A minibinder for a YokE-like PH domain-containing protein

The target is a YokE-like PH domain-containing protein from Pseudomonadota.

Target sequence: MFDFKNASKEELEREYKRIAKECGDDTFFTKKELNHLPSALMEMEQVIAFSSGLMDNNTWLIVLTDRRILFLDKGMFFGLKQTAIPINKVNAVSGKTGMILGAIEISDGHATRKIKNVPKATVLHFVNKVQETIPPFHSEVQHLM

Starting binder sequence: QLEFLRVRVEVKDNIVTVTRFDTGERQRYPLPPDGTVSVDSRLNVVIVRMEFKDGVKLIPIYR

Modelled complex:
């Protein structure tokens, strides 16, 4: 377990490099974005995978954690807009590779997020990791609180 | 009870490998260089779709 929220810059860069190697592509995010990411995380929240894409006419950094799928707007002011889907509310995930760019769709009980222009190398890895992160009794357990 | 069927789909060297976590079973399919892959994962089912210039192969996987 890694302390993403409180780690030093050097520790973060090593951990991000490890994760990006597993994702197969690290060209779609910047050091500024990765240095900002800890401020958007909860205490001891674990980053599992990265991707990026176009959604609702904006480009987003997409982060899978052990708690949620987090979207951070890559606009002029990185992270000004952010939104998330709790991982236990996800009831469908799909990915399509293209020749150069791919697509990901994520559904909860309310809406479907459609992400286009996804770096193709990250598509299947991200979908695999989402499936592996969702709890076995996901959506029904959530409503009991 | 409904839950995600855990299937890992990987592409390497023009081979699609589908690994089923509940059984450990792995299946491999050739993917031509112009082929694309999609995975649609829902409760109790995963559909792997391989698309080529002139064809489609569907691989449905049920619990």
């Amino acid at each position: 377990m890694f302390d993403f929220k409180n780690a030093s810059k050097e520790e973060l860069e090593r951990e991000y490099k490890r994760i990006a190697k597993e994702c197969g592509d690290d060209t779609f995010f910047t050091k500024k974005e990765l240095n900002h990411l800890p401020s958007a995380l909860m205490e001891m929240e674990q980053v599992i995978a990265f991707s990026s894409g176009l959604m609702d006419n904006n480009t987003w950094l997409i982060v899978l954690t052990d708690r949620r799928i987090l979207f951070l707007d890559k606009g002029m002011f990185f992270g000004l807009k952010q939104t998330a889907i709790p991982i236990n509310k996800v009831n469908a995930v799909s990915g399509k590779t293209g020749m150069i760019l791919g697509a990901i769709e994520i559904s909860d009980g309310h809406a479907t997020r459609k992400i286009k222009n996804v770096p193709k190398a990250t598509v299947l890895h991200f979908v695999n990791k989402v499936q592996e992160t969702i709890p076995p009794f996901h959506s029904e357990v959530q409503h009991l609180m | 009870q409904l839950e995600f069927l855990r299937v890992r789909v990987e592409v390497k060297d023009n081979i699609v490998t589908v690994t089923r976590f509940d059984t450990g079973e792995r299946q491999r399919y050739p993917l031509p260089p112009d082929g694309t892959v999609s995975v649609d994962s829902r409760l109790n089912v995963v559909i792997v779709r391989m698309e080529f210039k002139d064809g489609v192969k569907l691989i449905p996987i049920y619990r």

All structures here are computer models, and every effect on binding is predicted from them rather than measured.

The first design mutates the binder from V to I at position 9, in strand 1, and D to E at loop position 34. V9 hydrogen-bonds through its backbone to target N128, and D34 grazes target M99. The pair is predicted to bind worse, so the starting binder remains the incumbent. I9 keeps the bond and reaches target L124, while E34 has no steady partner. These contacts do not clearly explain the decline.

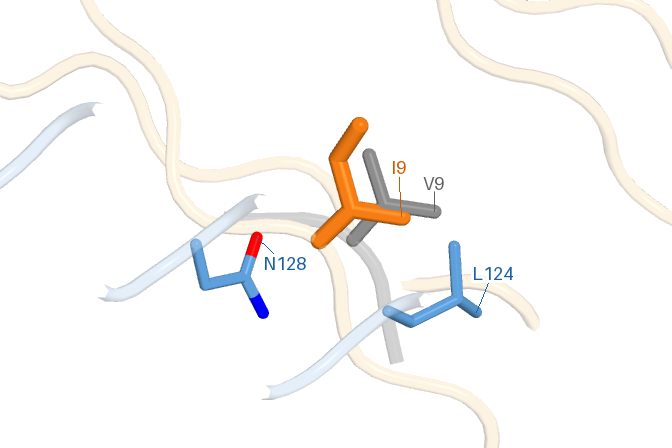
V to I at position 9 with target L124 and N128; in close-ups, old side chains are gray, new ones orange and target residues blue. The close-ups each come from a single predicted structure, whose polar contacts are dashed; only those that persist from model to model count as bonds in the text.

Next come Q to N at position 1, L to I at position 5 and R to P at position 42. Loop residues Q1 and L5 respectively rest on target F137 and brush target Q131; R42, in strand 4, lies against target A92. By the model, this design is far less likely to bind, and it has no reliable placement. Proline may distort the strand that pairs with the target, though its effect is not isolated.

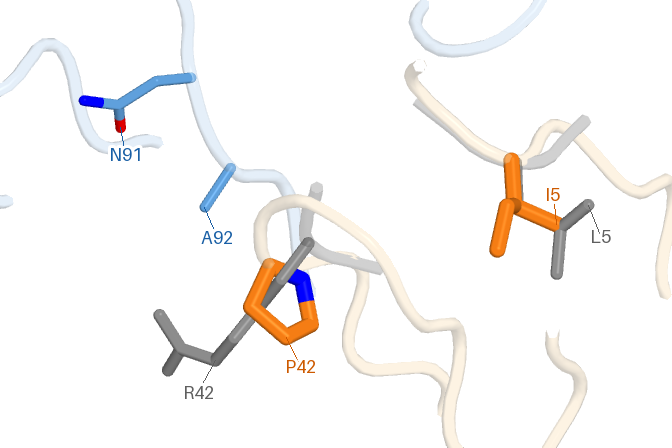
R to P at position 42 and L to I at position 5, with target N91 and A92.

Strand 4 takes V to N at position 39, S to W at position 41 and R to M at position 42. V39 and S41 pair with the target backbone at G95 and V93 and touch its V127 and Q131, respectively; R42 meets target A92. A much weaker binder is expected. Its position is uncertain, but a polar group at a hydrophobic contact, or a bulky ring replacing serine, could upset the pairing.

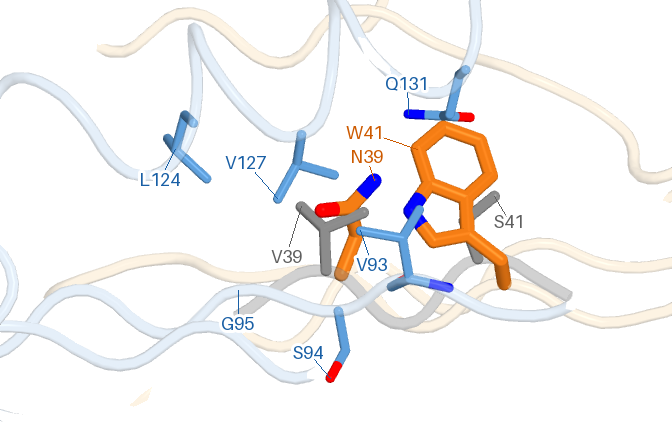
S to W at position 41 and V to N at position 39, overlaid on the incumbent's pose, with target V93, G95, V127 and Q131.

Another design combines F to Y at position 4 with V to I at position 7. Loop residue F4 nestles against target V90, N91, A92 and I134, and the backbone of V7, in strand 1, bonds to target Q131. Predicted binding is far worse, with no dependable arrangement of the complex. Either enlarged side chain might fit poorly.

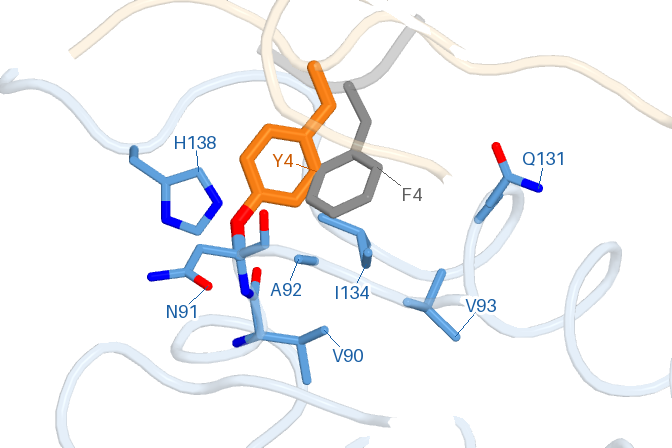
F to Y at position 4, with target V90, N91, A92 and I134.

The binder's N-terminal loop receives Q to M at position 1, E to S at position 3 and F to R at position 4. Q1 touches target F137, E3 skims target P136 and F137, and F4 occupies the patch around target N91 and I134. This design is predicted to bind far better and becomes the incumbent. M1 meets target S139, S3 grazes target P136, and R4 hydrogen-bonds to the target's N91 backbone while retaining the contact with its I134. Arginine's long stem and polar tip may suit this mixed surface, but the gain belongs to all three mutations together.

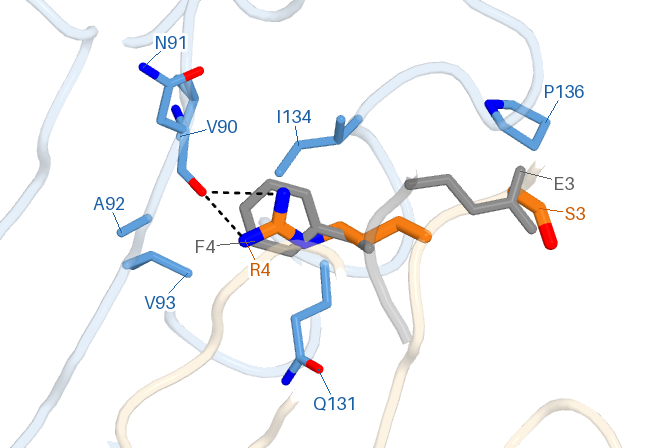
F to R at position 4 and E to S at position 3, with target N91, I134 and P136.

On that background come D to N at position 34, which lightly touches target M99, and E to K at position 51, where the strand 5 glutamate forms a salt bridge with target K96. The model finds binding much less likely. N34 still brushes target M99, but K51 has no lasting contact. Replacing an attraction with a like charge is the probable cost.

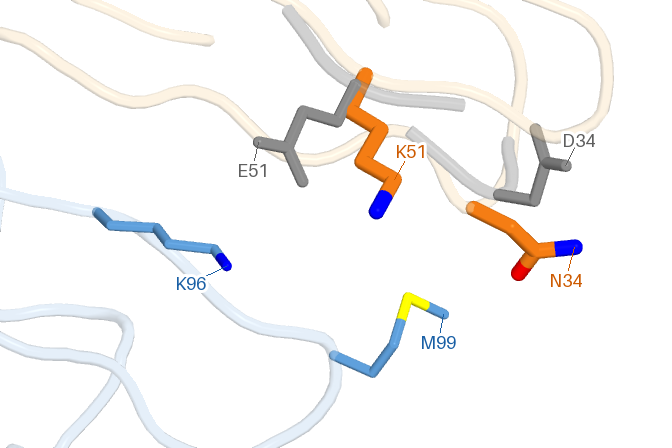
D to N at position 34 and E to K at position 51, with target K96 and M99.

The next design has L to I at position 5 and, in strand 1, R to Q at position 8 and E to H at position 10. R8 lies against target N128 and forms a salt bridge with target E132; L5 and E10 graze target Q131 and N128, respectively. Predicted binding is about the same, and the incumbent stays. Q8 hydrogen-bonds to target E132, perhaps partly replacing the bridge. Elsewhere, binder R4 gains a backbone bond while R6 and S41 lose hydrogen bonds.

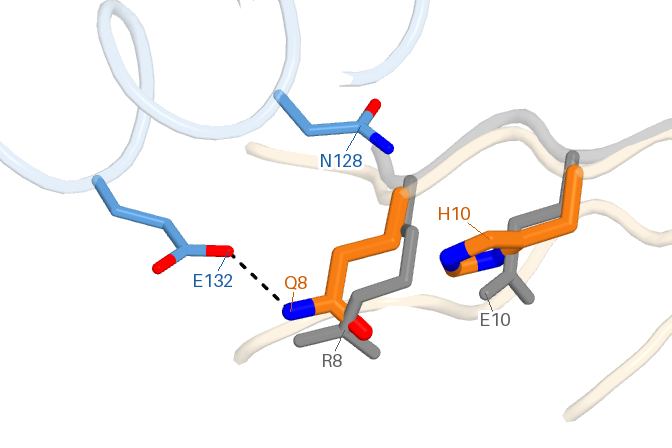
R to Q at position 8 and E to H at position 10, with target N128 and E132.

D to S at position 40 alters a strand 4 residue that sits against target S94. The result is expected to be a weaker binder. S40 only skims target V93 and S94, suggesting that serine is too short here, although the lost charge could also matter.

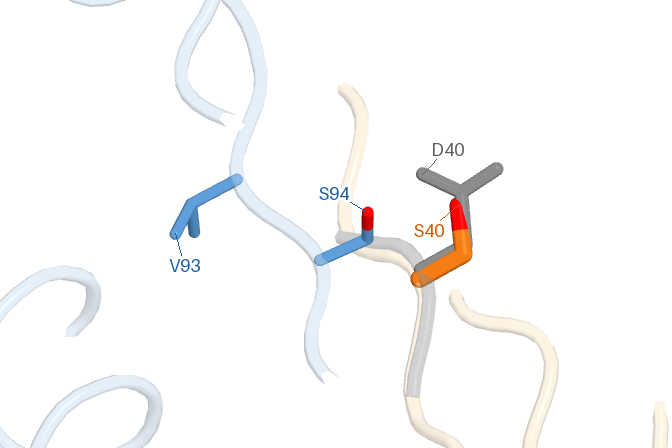
D to S at position 40, with target V93 and S94.

R to Q at position 6 changes a loop residue that hydrogen-bonds to the target backbone at Q131 and I134. This design is predicted to bind much worse. Q6 keeps the first bond but loses the second, probably because glutamine lacks arginine's reach and multiple hydrogen-bond donors.

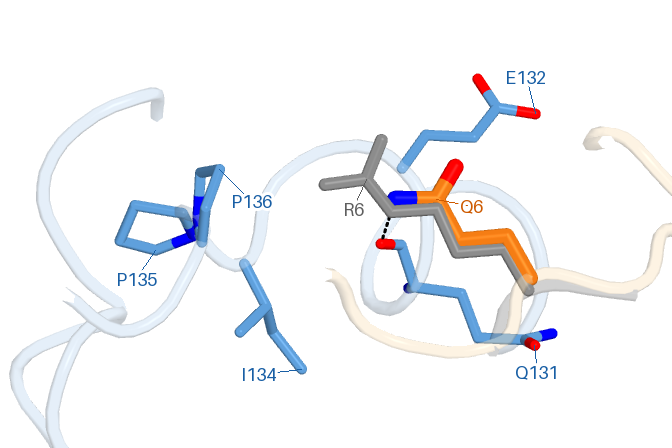
R to Q at position 6, with target Q131 and I134.

V to E at position 37 falls where strand 4 pairs with the backbone of target T97. Binding becomes far less likely, by the model, and no trustworthy placement emerges. Valine favors strands, and a charge may be hard to accommodate so near the target's hydrophobic L124.

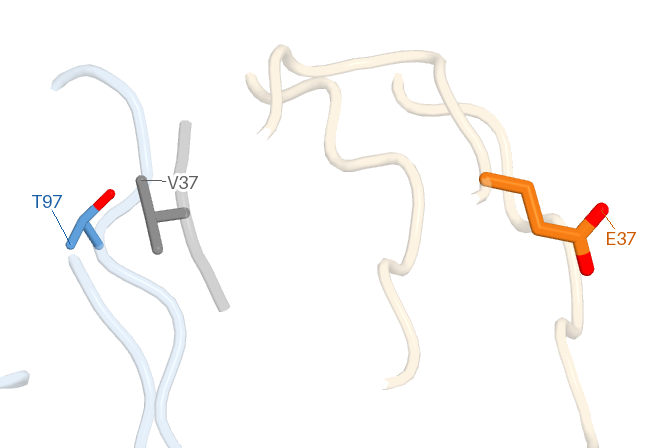
V to E at position 37, overlaid on the incumbent's pose, with target T97.

Also in strand 4, S to T at position 38 accompanies D to E at position 40. The old residues touch target K96 and S94, respectively. A stronger binder is expected, and both mutations are carried forward. T38 and E40 keep the same partners, so the contacts offer little explanation. Both residues generally suit strands better than those they replace, which may steady the pairing.

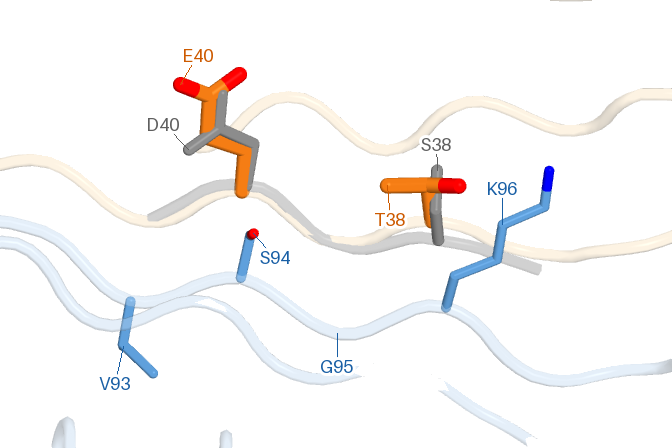
S to T at position 38 and D to E at position 40, with target S94 and K96.

R to L at position 8 is then paired with E to K at position 51. In the incumbent, R8 rests on target N128 and E51 bridges to target K96. The prediction is for far worse binding. The binder sits differently, and neither new residue holds a contact. Both designs containing K51 thus fare badly, which implicates the charge reversal without isolating it.

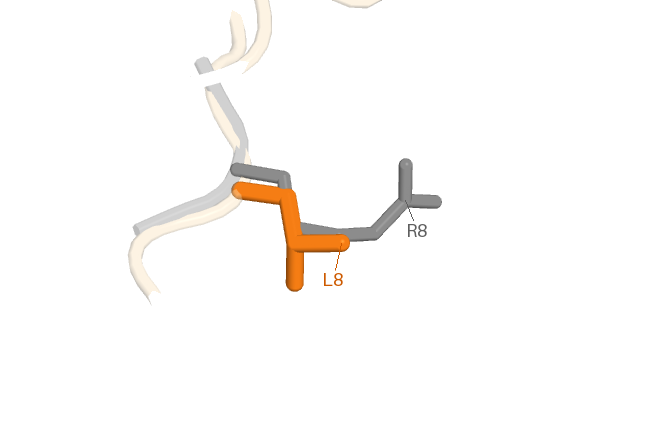
R to L at position 8, with the old binder overlaid on the new pose and no target residue near enough to draw.

F to L at position 21 changes a loop residue lying against target E132. The design is predicted to bind better and takes over as incumbent. L21 keeps that contact, while binder V37 regains target L124 and a hydrogen bond to target T97, and binder V39 regains target V127. Although binder V11 leaves target L124, the smaller side chain may let strand 4 settle more closely.

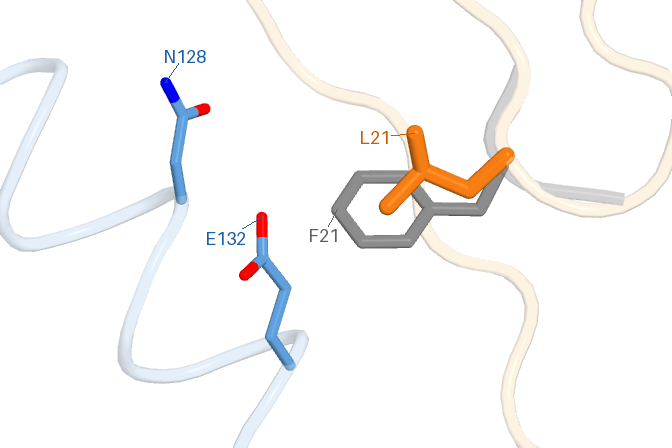
F to L at position 21, with target N128 and E132.

R to K at position 42 swaps the strand 4 side chain beside target A92. By the model, binding is about as likely as before, and R42 is retained. K42 only brushes target N91 and A92, so close packing here appears dispensable.

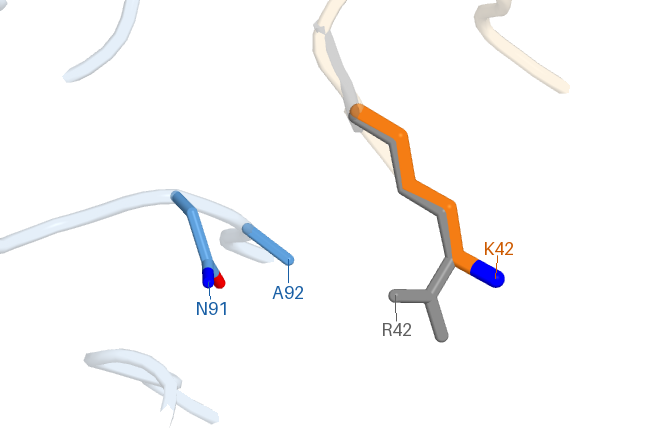
R to K at position 42, with target N91 and A92.

Another design makes L to A at position 21, T to R at position 38 and R to L at position 42, whose old residues touch target E132, K96 and A92, respectively. It is expected to be a far weaker binder. A21 loses its contact, R38 and L42 keep theirs, and strand 4 loses packing against target L124 and V127. Alanine may be too small, and R38 may repel target K96; the effects cannot be separated.

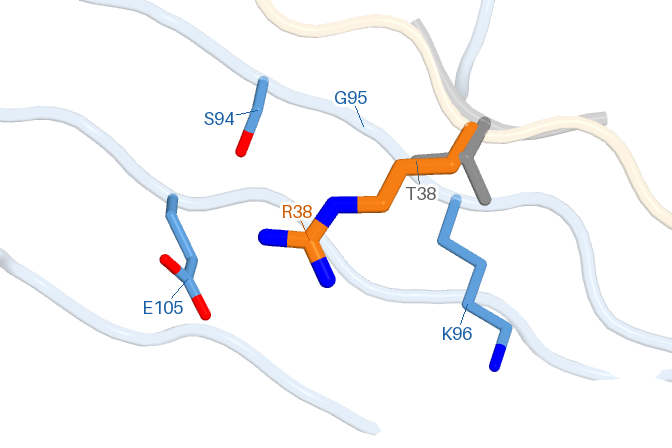
T to R at position 38, with target S94, G95, K96 and E105.

S to R at position 41 comes with L to D at loop position 43. S41 pairs with target V93 and touches target Q131, while L43 grazes target N91. Much worse binding is predicted. R41 keeps both contacts and D43 has no steady one, but binder R4 and R6 lose their bonds to the target backbone at N91 and I134. The larger residue at 41 may displace the N-terminal loop.

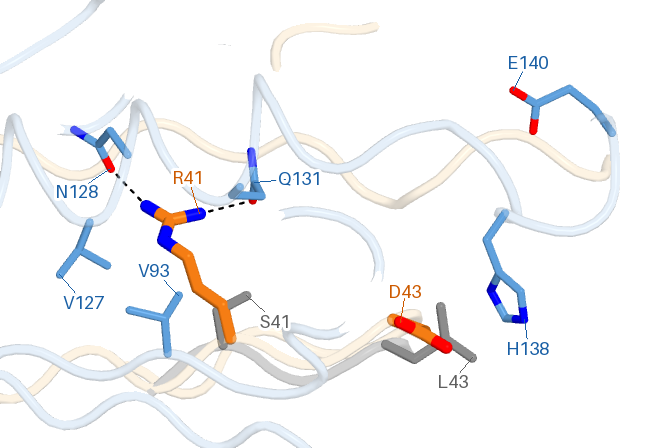
S to R at position 41 and L to D at position 43, with target V93 and Q131.

The best design carries M1, S3, R4, L21, T38 and E40. It is predicted to bind far better than the starting binder, with a confidently modelled interface.

Its sequence: MLSRLRVRVEVKDNIVTVTRLDTGERQRYPLPPDGTVTVESRLNVVIVRMEFKDGVKLIPIYR

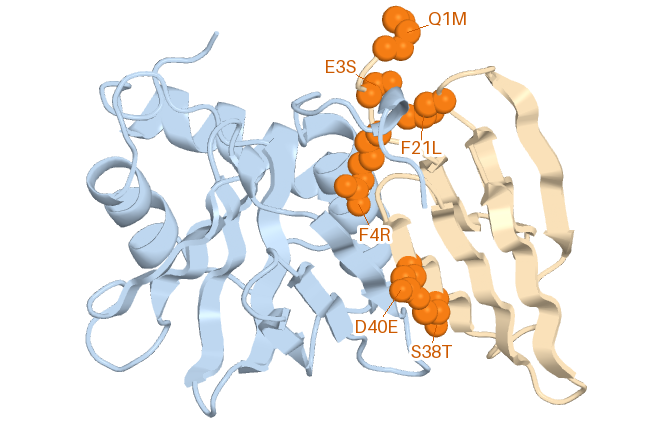
The whole final complex, with the target pale blue, the binder pale orange and side chains that differ from the start as orange spheres.

The predictions favor a binder whose residues 37 to 41 pair with the target backbone at T97, G95 and V93. Along that strand they prefer valines at 37 and 39 against target L124 and V127, threonine at 38 together with glutamate at 40, and a small serine at 41. Position 42 accepts arginine or lysine. Beyond the strand, they favor arginines at binder positions 4 and 6 reaching the target backbone, backbone bonds from 7 and 9 to target Q131 and N128, a medium hydrophobic residue at 21, and glutamate at 51 opposite target K96.

Single mutations argue against glutamine at 6, glutamate at 37 and serine at 40. With less certainty, combined mutations argue against alanine at 21, positive charge at 38 or 51, a polar residue at 39, bulk at 41 and proline at 42.